A minibinder against a Spo0A C-terminal domain

The target came from a Eubacteriales protein containing the C-terminal domain of sporulation initiation factor Spo0A: MKIYSEDAYHLLHRLGATANYTGFSYLVRALQLCAEEPERLLLVTKWLYPDVAKQYGTNWKAVERNIRTVGRVIWNSNRPLLEDLARRELSQKPCTAQLLAILHASLLPSGSSTDEE

The starting binder had 70 residues: DDDDNDADLDYTAEELRDVLSDFLFGGGASNEDYREMIRFFRKIIRKSKDPEARRAARRFIRILLRRMAQ

Modelled complex:
């Protein structure tokens, strides 16, 4: 279960984001939470950002702002890879919820059995 | 009545649009969640010193109200 966190780290690096951005850490943690509870993506401002903020001693607005900054870096650095992960062209930079959904889907194991039987 | 300080309400119009987009994206918001978001935008209208942010908040309230009526 810790493997996808390493995968998220590597994917973000390939997209051009680096760990020196505060939003990098927030995004990795957000993806971990989404992997545990995908329903968090249904309303990120209520079900996701506040929990990330709690863990980092900040507020959900700062979480969103910092993830948005990373999203802009990704868009400017490797838009083609982001579009490949989304499996479609993106006419504009995705909002942070859409970015999270794209990354979450890309990190799911394909065709494999889960630990649950 | 809230004790939100002005720094917590220091949103630009662009940032408010991003918050609205995140709120709407997943489609999981209940009517209660919509009312809470409208309350947030009303607070911006009342307290923000940025005319563009206030204008955006008024527009976004209308969008939220229209979506609740559907």
């Amino acid at each position: 279960m810790k493997i996808y966190s390493e995968d998220a780290y590597h994917l973000l690096h390939r997209l051009g984001a680096t760990a020196n951005y505060t939003g990098f850490s927030y995004l990795v943690r957000a993806l971990q939470l989404c992997a545990e509870e995908p329903e968090r993506l249904l309303l990120v401002t209520k079900w996701l950002y506040p929990d990330v903020a709690k863990q980092y001693g900040t507020n959900w607005k700062a979480v969103e702002r910092n993830i948005r900054t990373v999203g802009r870096v990704i868009w400017n650095s490797n838009r083609p890879l982001l579009e490949d992960l989304a499996r479609r062209e993106l006419s504009q930079k995705p909002c942070t919820a859409q970015l999270l959904a794209i990354l979450h889907a890309s990190l799911l194991p394909s065709g494999s059995s889960t630990d649950e039987e | 009545d809230d004790d939100d300080n002005d720094a917590d309400l220091d949103y630009t119009a662009e940032e408010l649009r991003d918050v609205l987009s995140d709120f709407l994206f997943g489609g999981g918001a209940s009517n209660e969640d919509y009312r809470e978001m409208i309350r947030f935008f009303r607070k911006i209208i009342r307290k923000s010193k940025d005319p563009e942010a206030r204008r955006a908040a008024r527009r976004f309230i209308r969008i939220l109200l229209r979506r609740m009526a559907q």

The site combined a largely nonpolar stretch of the target, L41 to W47, a charged helix bearing K61, E64, R65 and R68, and the segment K93 to A101, where a loop entered a helix. The binder's first helix lay across these features, while the following loop and second helix reached target L42, L43 and K46. All structures and outcomes here were predicted by a model, with nothing measured in an assay. Each design was compared with the reference, the best one up to that point.

E15D+D22S+F25W ranked better and became the reference. S22 kept hydrogen bonds to target T96 and the T96 and A97 backbone, gave up that to Y49, and removed a negative charge beside E64. D15 paired with target R68 and R72 instead of R65 and R68, while W25 covered target A97, Q98 and A101 as F25 had. The pose shifted, and binder D18 traded its salt bridge with target R68 for one with K93, also reaching C95 and the T96 backbone. Relief of repulsion may have helped, though no change was isolated.

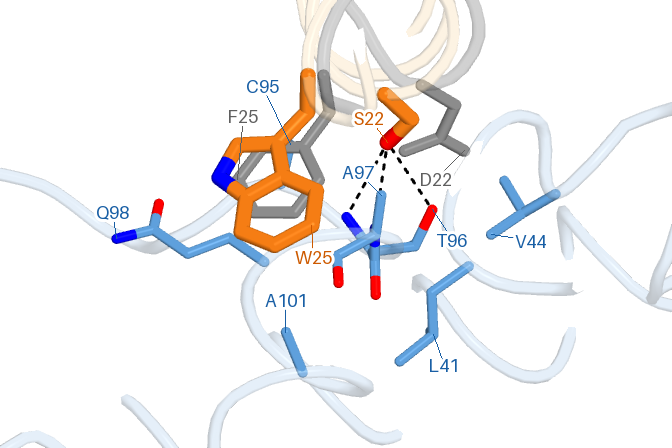
D22S+F25W near target V44, T96, A97, Q98 and A101, with old side chains gray, new ones orange and target residues blue. These views use one predicted model apiece and draw its polar contacts as dashes; the text counts only contacts that most of the models share.

D4E ranked about the same and was not kept. Neither acid at this loop position held a lasting contact with the target.

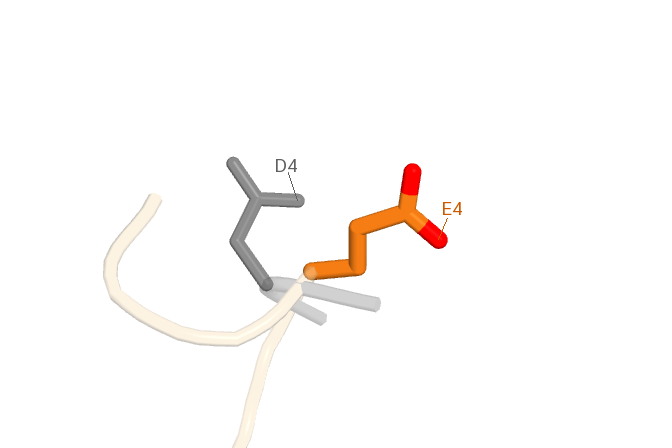
D4E, with no target residue near enough to draw.

N5P made no real difference, and the reference stood. Proline lost only a glancing contact with target N59.

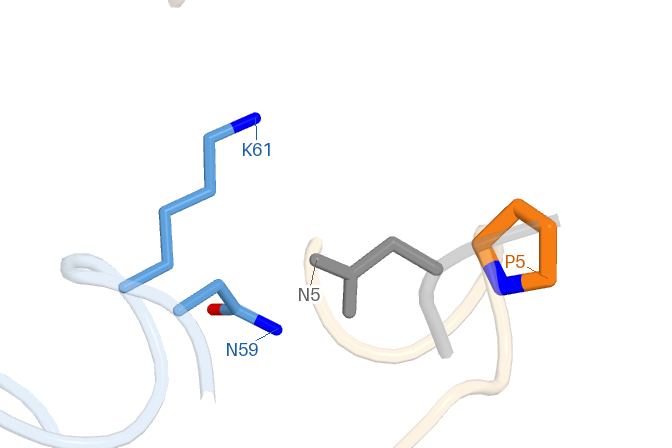
N5P with target N59 and K61.

A7S came out level with the reference and was set aside. Alanine had merely brushed target R65, and serine found no steady partner.

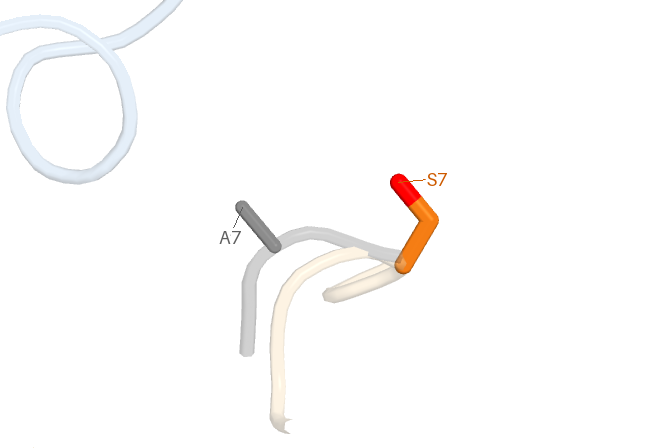
A7S, with the old binder laid onto the new pose and no target residue within drawing range.

F23L+F40L ranked worse and was dropped. F23 had rested against target L43 and F40 against K61. L23 only grazed target L43 and T45, and L40 lost contact. The smaller leucines apparently lacked the reach of the rings.

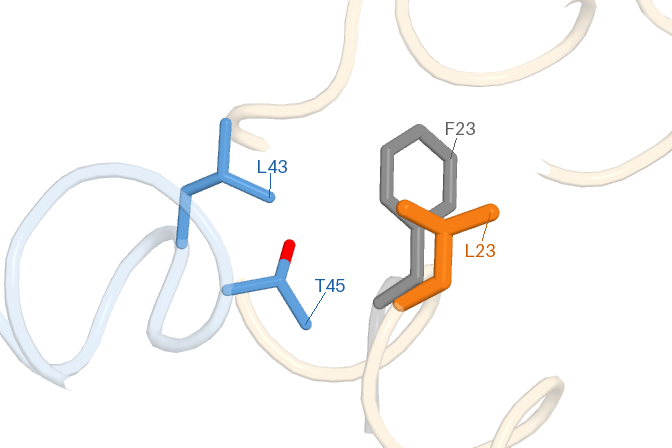
F23L beside target L43 and T45.

Y11K+D33L was far less likely to bind, by the model, and was discarded. Y11 had only skimmed the target's charged helix, whereas D33 had lain against target L43 and formed a salt bridge with K46. Leucine could not supply that charge, a possible cause, but the binder could no longer be placed reliably enough to read new contacts.

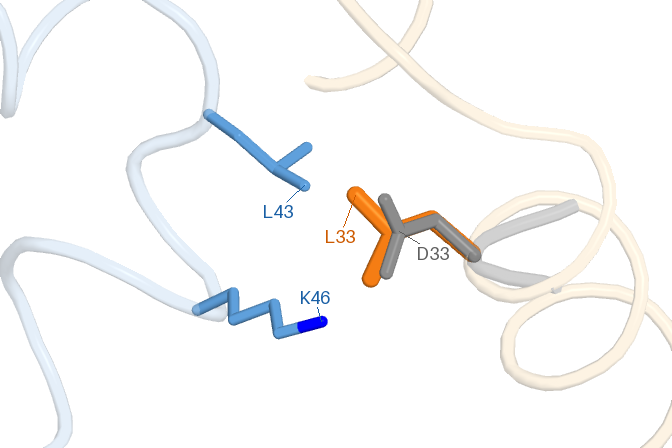
D33L near target L43 and K46, with the variant laid onto the earlier pose.

S22A+W25F+K49P ranked far worse, leaving the reference in place. Without a hydroxyl, A22 lost the hydrogen bonds to target T96 and A97, and binder D18 also let go of the T96 backbone. F25 kept the partners of W25, and binder position 49 stayed clear of the target. The lost hydrogen bonds were the likeliest cause, although proline could also have disturbed the fold.

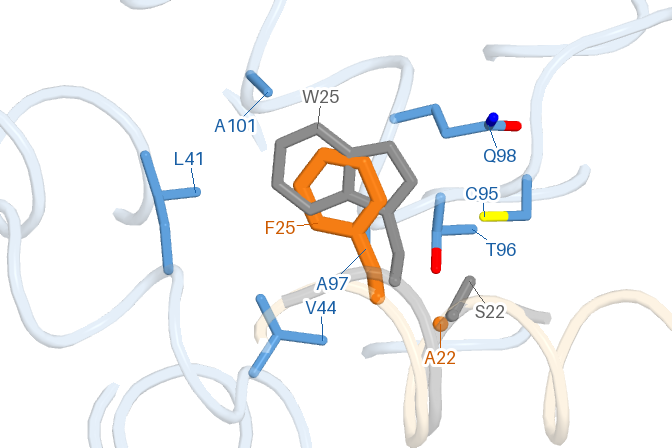
W25F+S22A among target C95, T96, A97, Q98 and A101.

G28K ranked better and was carried forward. Glycine had made a backbone hydrogen bond to target L42; lysine instead lay against L42 and W47. Binder W25 gained target L41, while binder A29 and D33 came away from L43. The long hydrocarbon stem of lysine probably covered nonpolar surface that glycine could not.

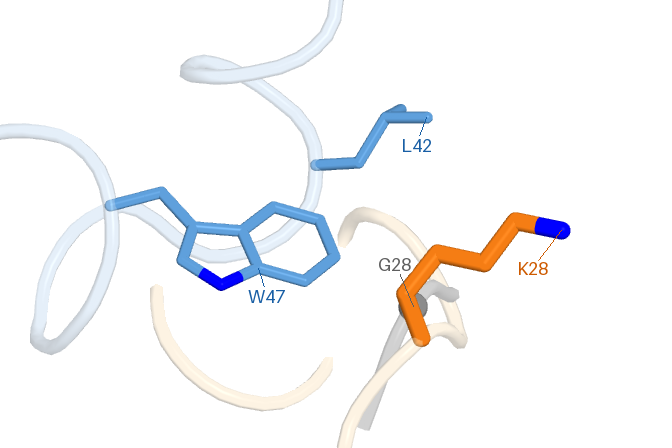
G28K beside target L42 and W47.

With S22D+F23D+K28Y, the ranking fell far below the reference, and the changes were rejected. No reliable pose emerged. In the old arrangement, they would have returned an acid to the vicinity of target E64, put another against nonpolar L43, and replaced the lysine lying on L42 and W47. Any of these could have contributed.

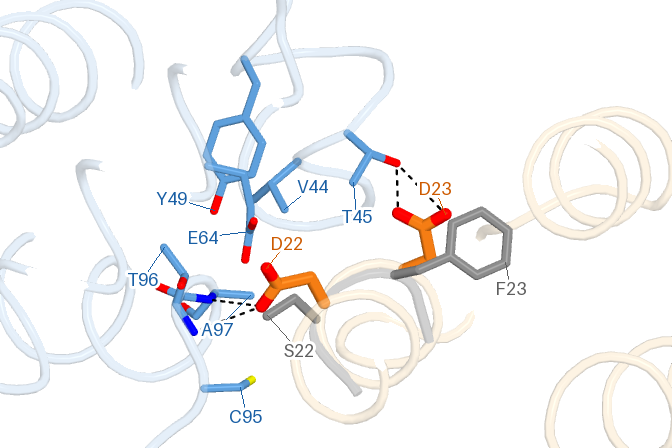
S22D+F23D near target V44, T45, Y49, E64, T96 and A97.

F23H ranked far worse and was not retained. Histidine made a hydrogen bond to target T45 but gave up the packing against L43, and binder W25 lost target L41. This single change suggested that the position needed a large nonpolar surface, which a polar ring could not replace.

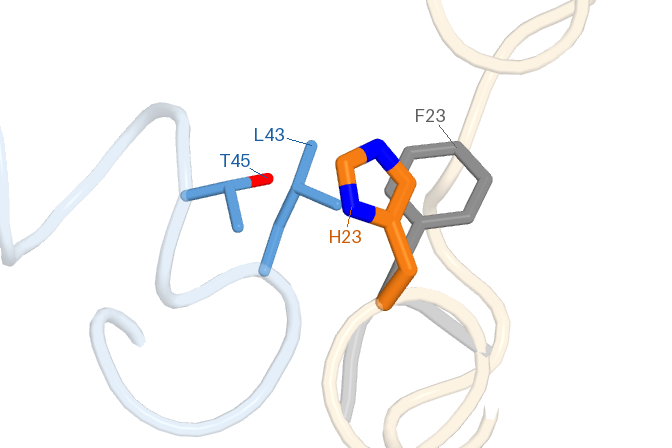
F23H with target L43 and T45.

S21D+L65E was more likely to bind, by the model, and became the reference. D21 touched target C95 just as serine had, and binder position 65, in the third helix, had no steady target contact before or after. The contacts did not explain the gain.

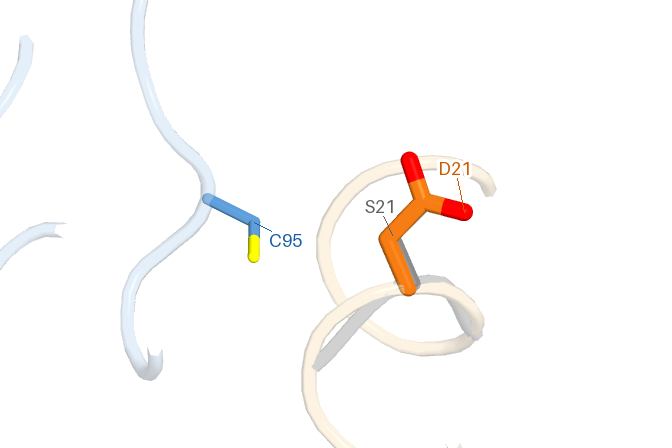
S21D beside target C95.

A7E+D15E+S22D ranked far worse and was abandoned. E7 found no partner, and E15 kept the salt bridge to target R68 but made none to R72. D22 formed hydrogen bonds to target Y49, T96 and A97, yet again sat near E64, while binder D18 lost target C95. Extra contacts apparently did not offset the larger, charged side chain at position 22, though the other changes may have shared the cost.

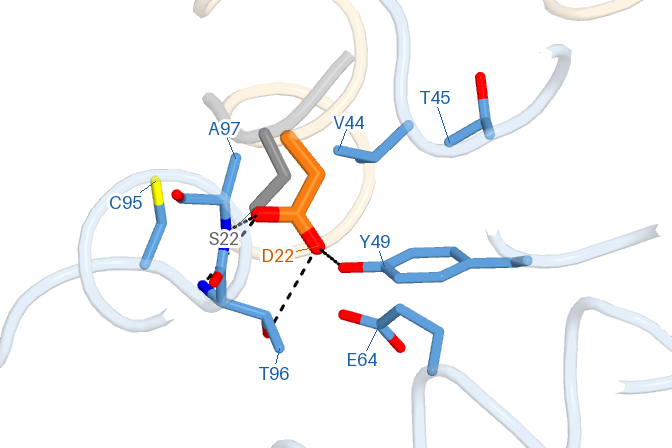
S22D among target V44, Y49, E64, T96 and A97.

E14D left the ranking essentially unchanged and was not adopted. Shortening the acid removed only a marginal contact with target K93.

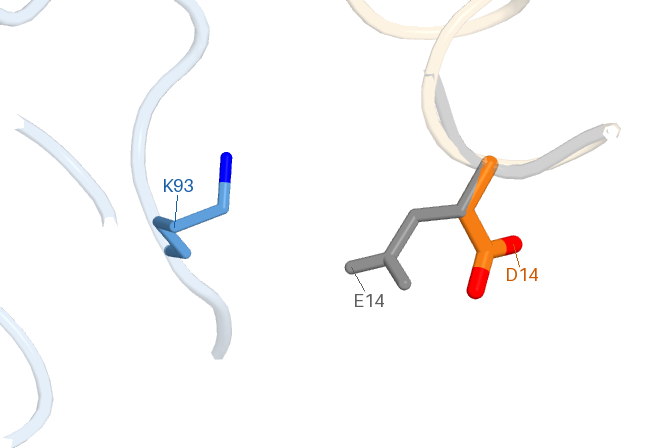
E14D near target K93.

D33I ranked far worse, so the aspartate stayed. D33 had leaned on target K46 and paired with its charge; with isoleucine, the model found no dependable pose. Like the earlier design containing D33L, this pointed to a need for the salt bridge, now without a second change to confuse the reading.

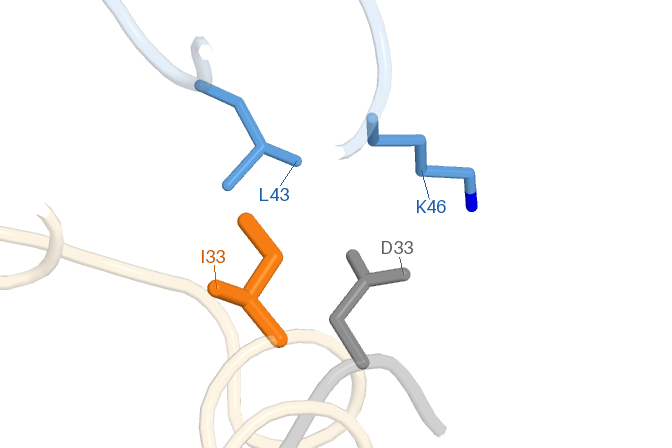
D33I near target L43 and K46, with the variant superimposed on the earlier pose.

V19H+W25H made predicted binding far less likely and was discarded. V19 had rested against target E64; H19 added a hydrogen bond to it and reached T45 and W60. H25 held target A97 and Q98 but lost nonpolar L41 and A101, and binder F40 parted from target K61. Polar rings seemed poor substitutes for hydrophobic packing, although their effects could not be separated.

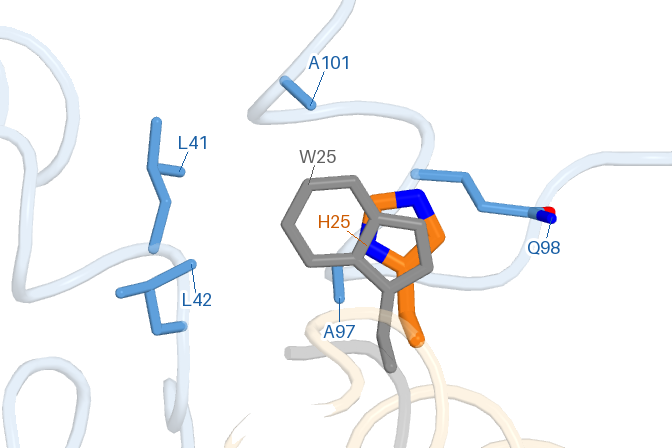
W25H with target L41, L42, A97, Q98 and A101.

V19I+W25F ranked better and took over as the reference. I19 lay against target E64 as valine had, and F25 covered target A97, Q98 and A101 without reaching L41. Binder S22 lost its hydrogen bond to the target T96 side chain but kept those to the backbone. Tryptophan was thus dispensable in this setting. The larger isoleucine may have fitted more snugly, but the contacts showed no clear source of the gain.

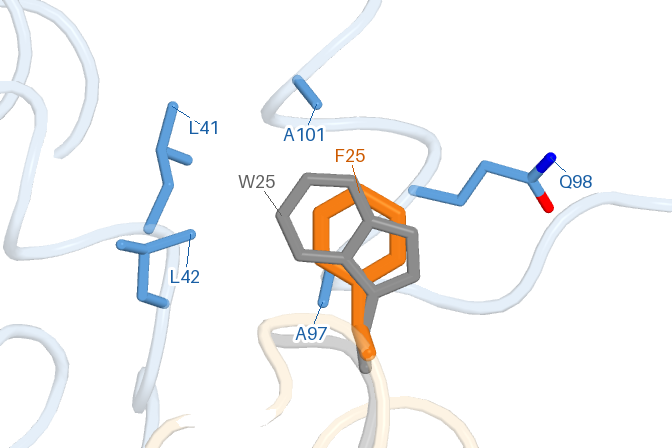
W25F with target L41, L42, A97, Q98 and A101.

D15Q+D21I ranked far worse and was not kept. D15 had formed a salt bridge with target R68, and D21 had touched C95. The new design had no trustworthy pose, so the loss of charge opposite R68 remained only a plausible explanation.

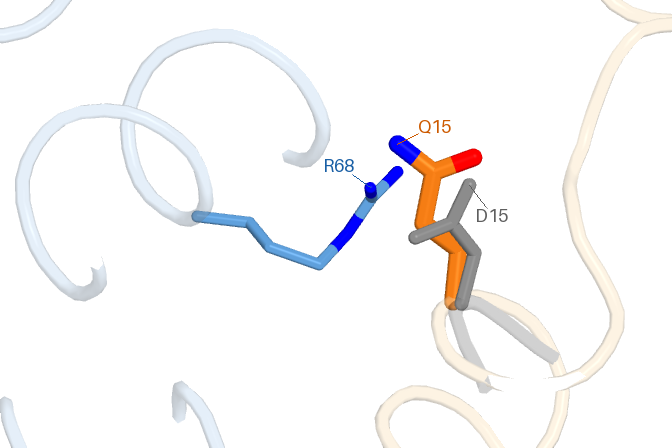
D15Q near target R68, with the variant laid onto the earlier pose.

The best design overall carried E15D+V19I+S21D+D22S+G28K+L65E, with position 25 back at phenylalanine. It ranked far better than the start and had a confidently predicted interface. Its sequence was: DDDDNDADLDYTAEDLRDILDSFLFGGKASNEDYREMIRFFRKIIRKSKDPEARRAARRFIRILERRMAQ

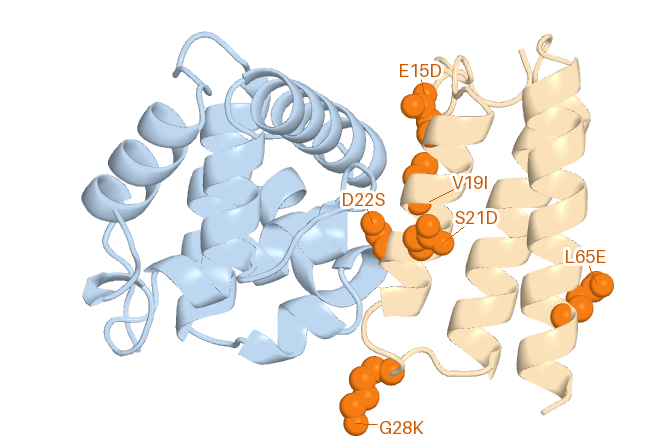
The final complex, with the target pale blue, the binder pale orange and side chains differing from the start as orange spheres.

The predictions favored a first helix that joined polar anchors to nonpolar packing. At binder position 22 they preferred a small, neutral serine bonded to the backbone of target T96 and A97. Acids faced the target's basic residues, with D15 at R68, D18 at K93 and, from the second helix, D33 at K46. Packing came from F23 on target L43, phenylalanine or tryptophan at 25 over target A97 and A101, K28 along target L42 and W47, an aliphatic residue at 19, and F40 on target W60 and K61. Single changes supported F23, K28 and D33 most directly; the rest relied on combined changes or contacts alone. The substitutions tried at binder positions 4, 5 and 14 mattered little. The choices to avoid, by the model, were aspartate or alanine at 22, smaller or polar residues at 23, histidines at 19 and 25 together, a nonpolar residue at 33, and the joint loss of the acids at 15 and 21.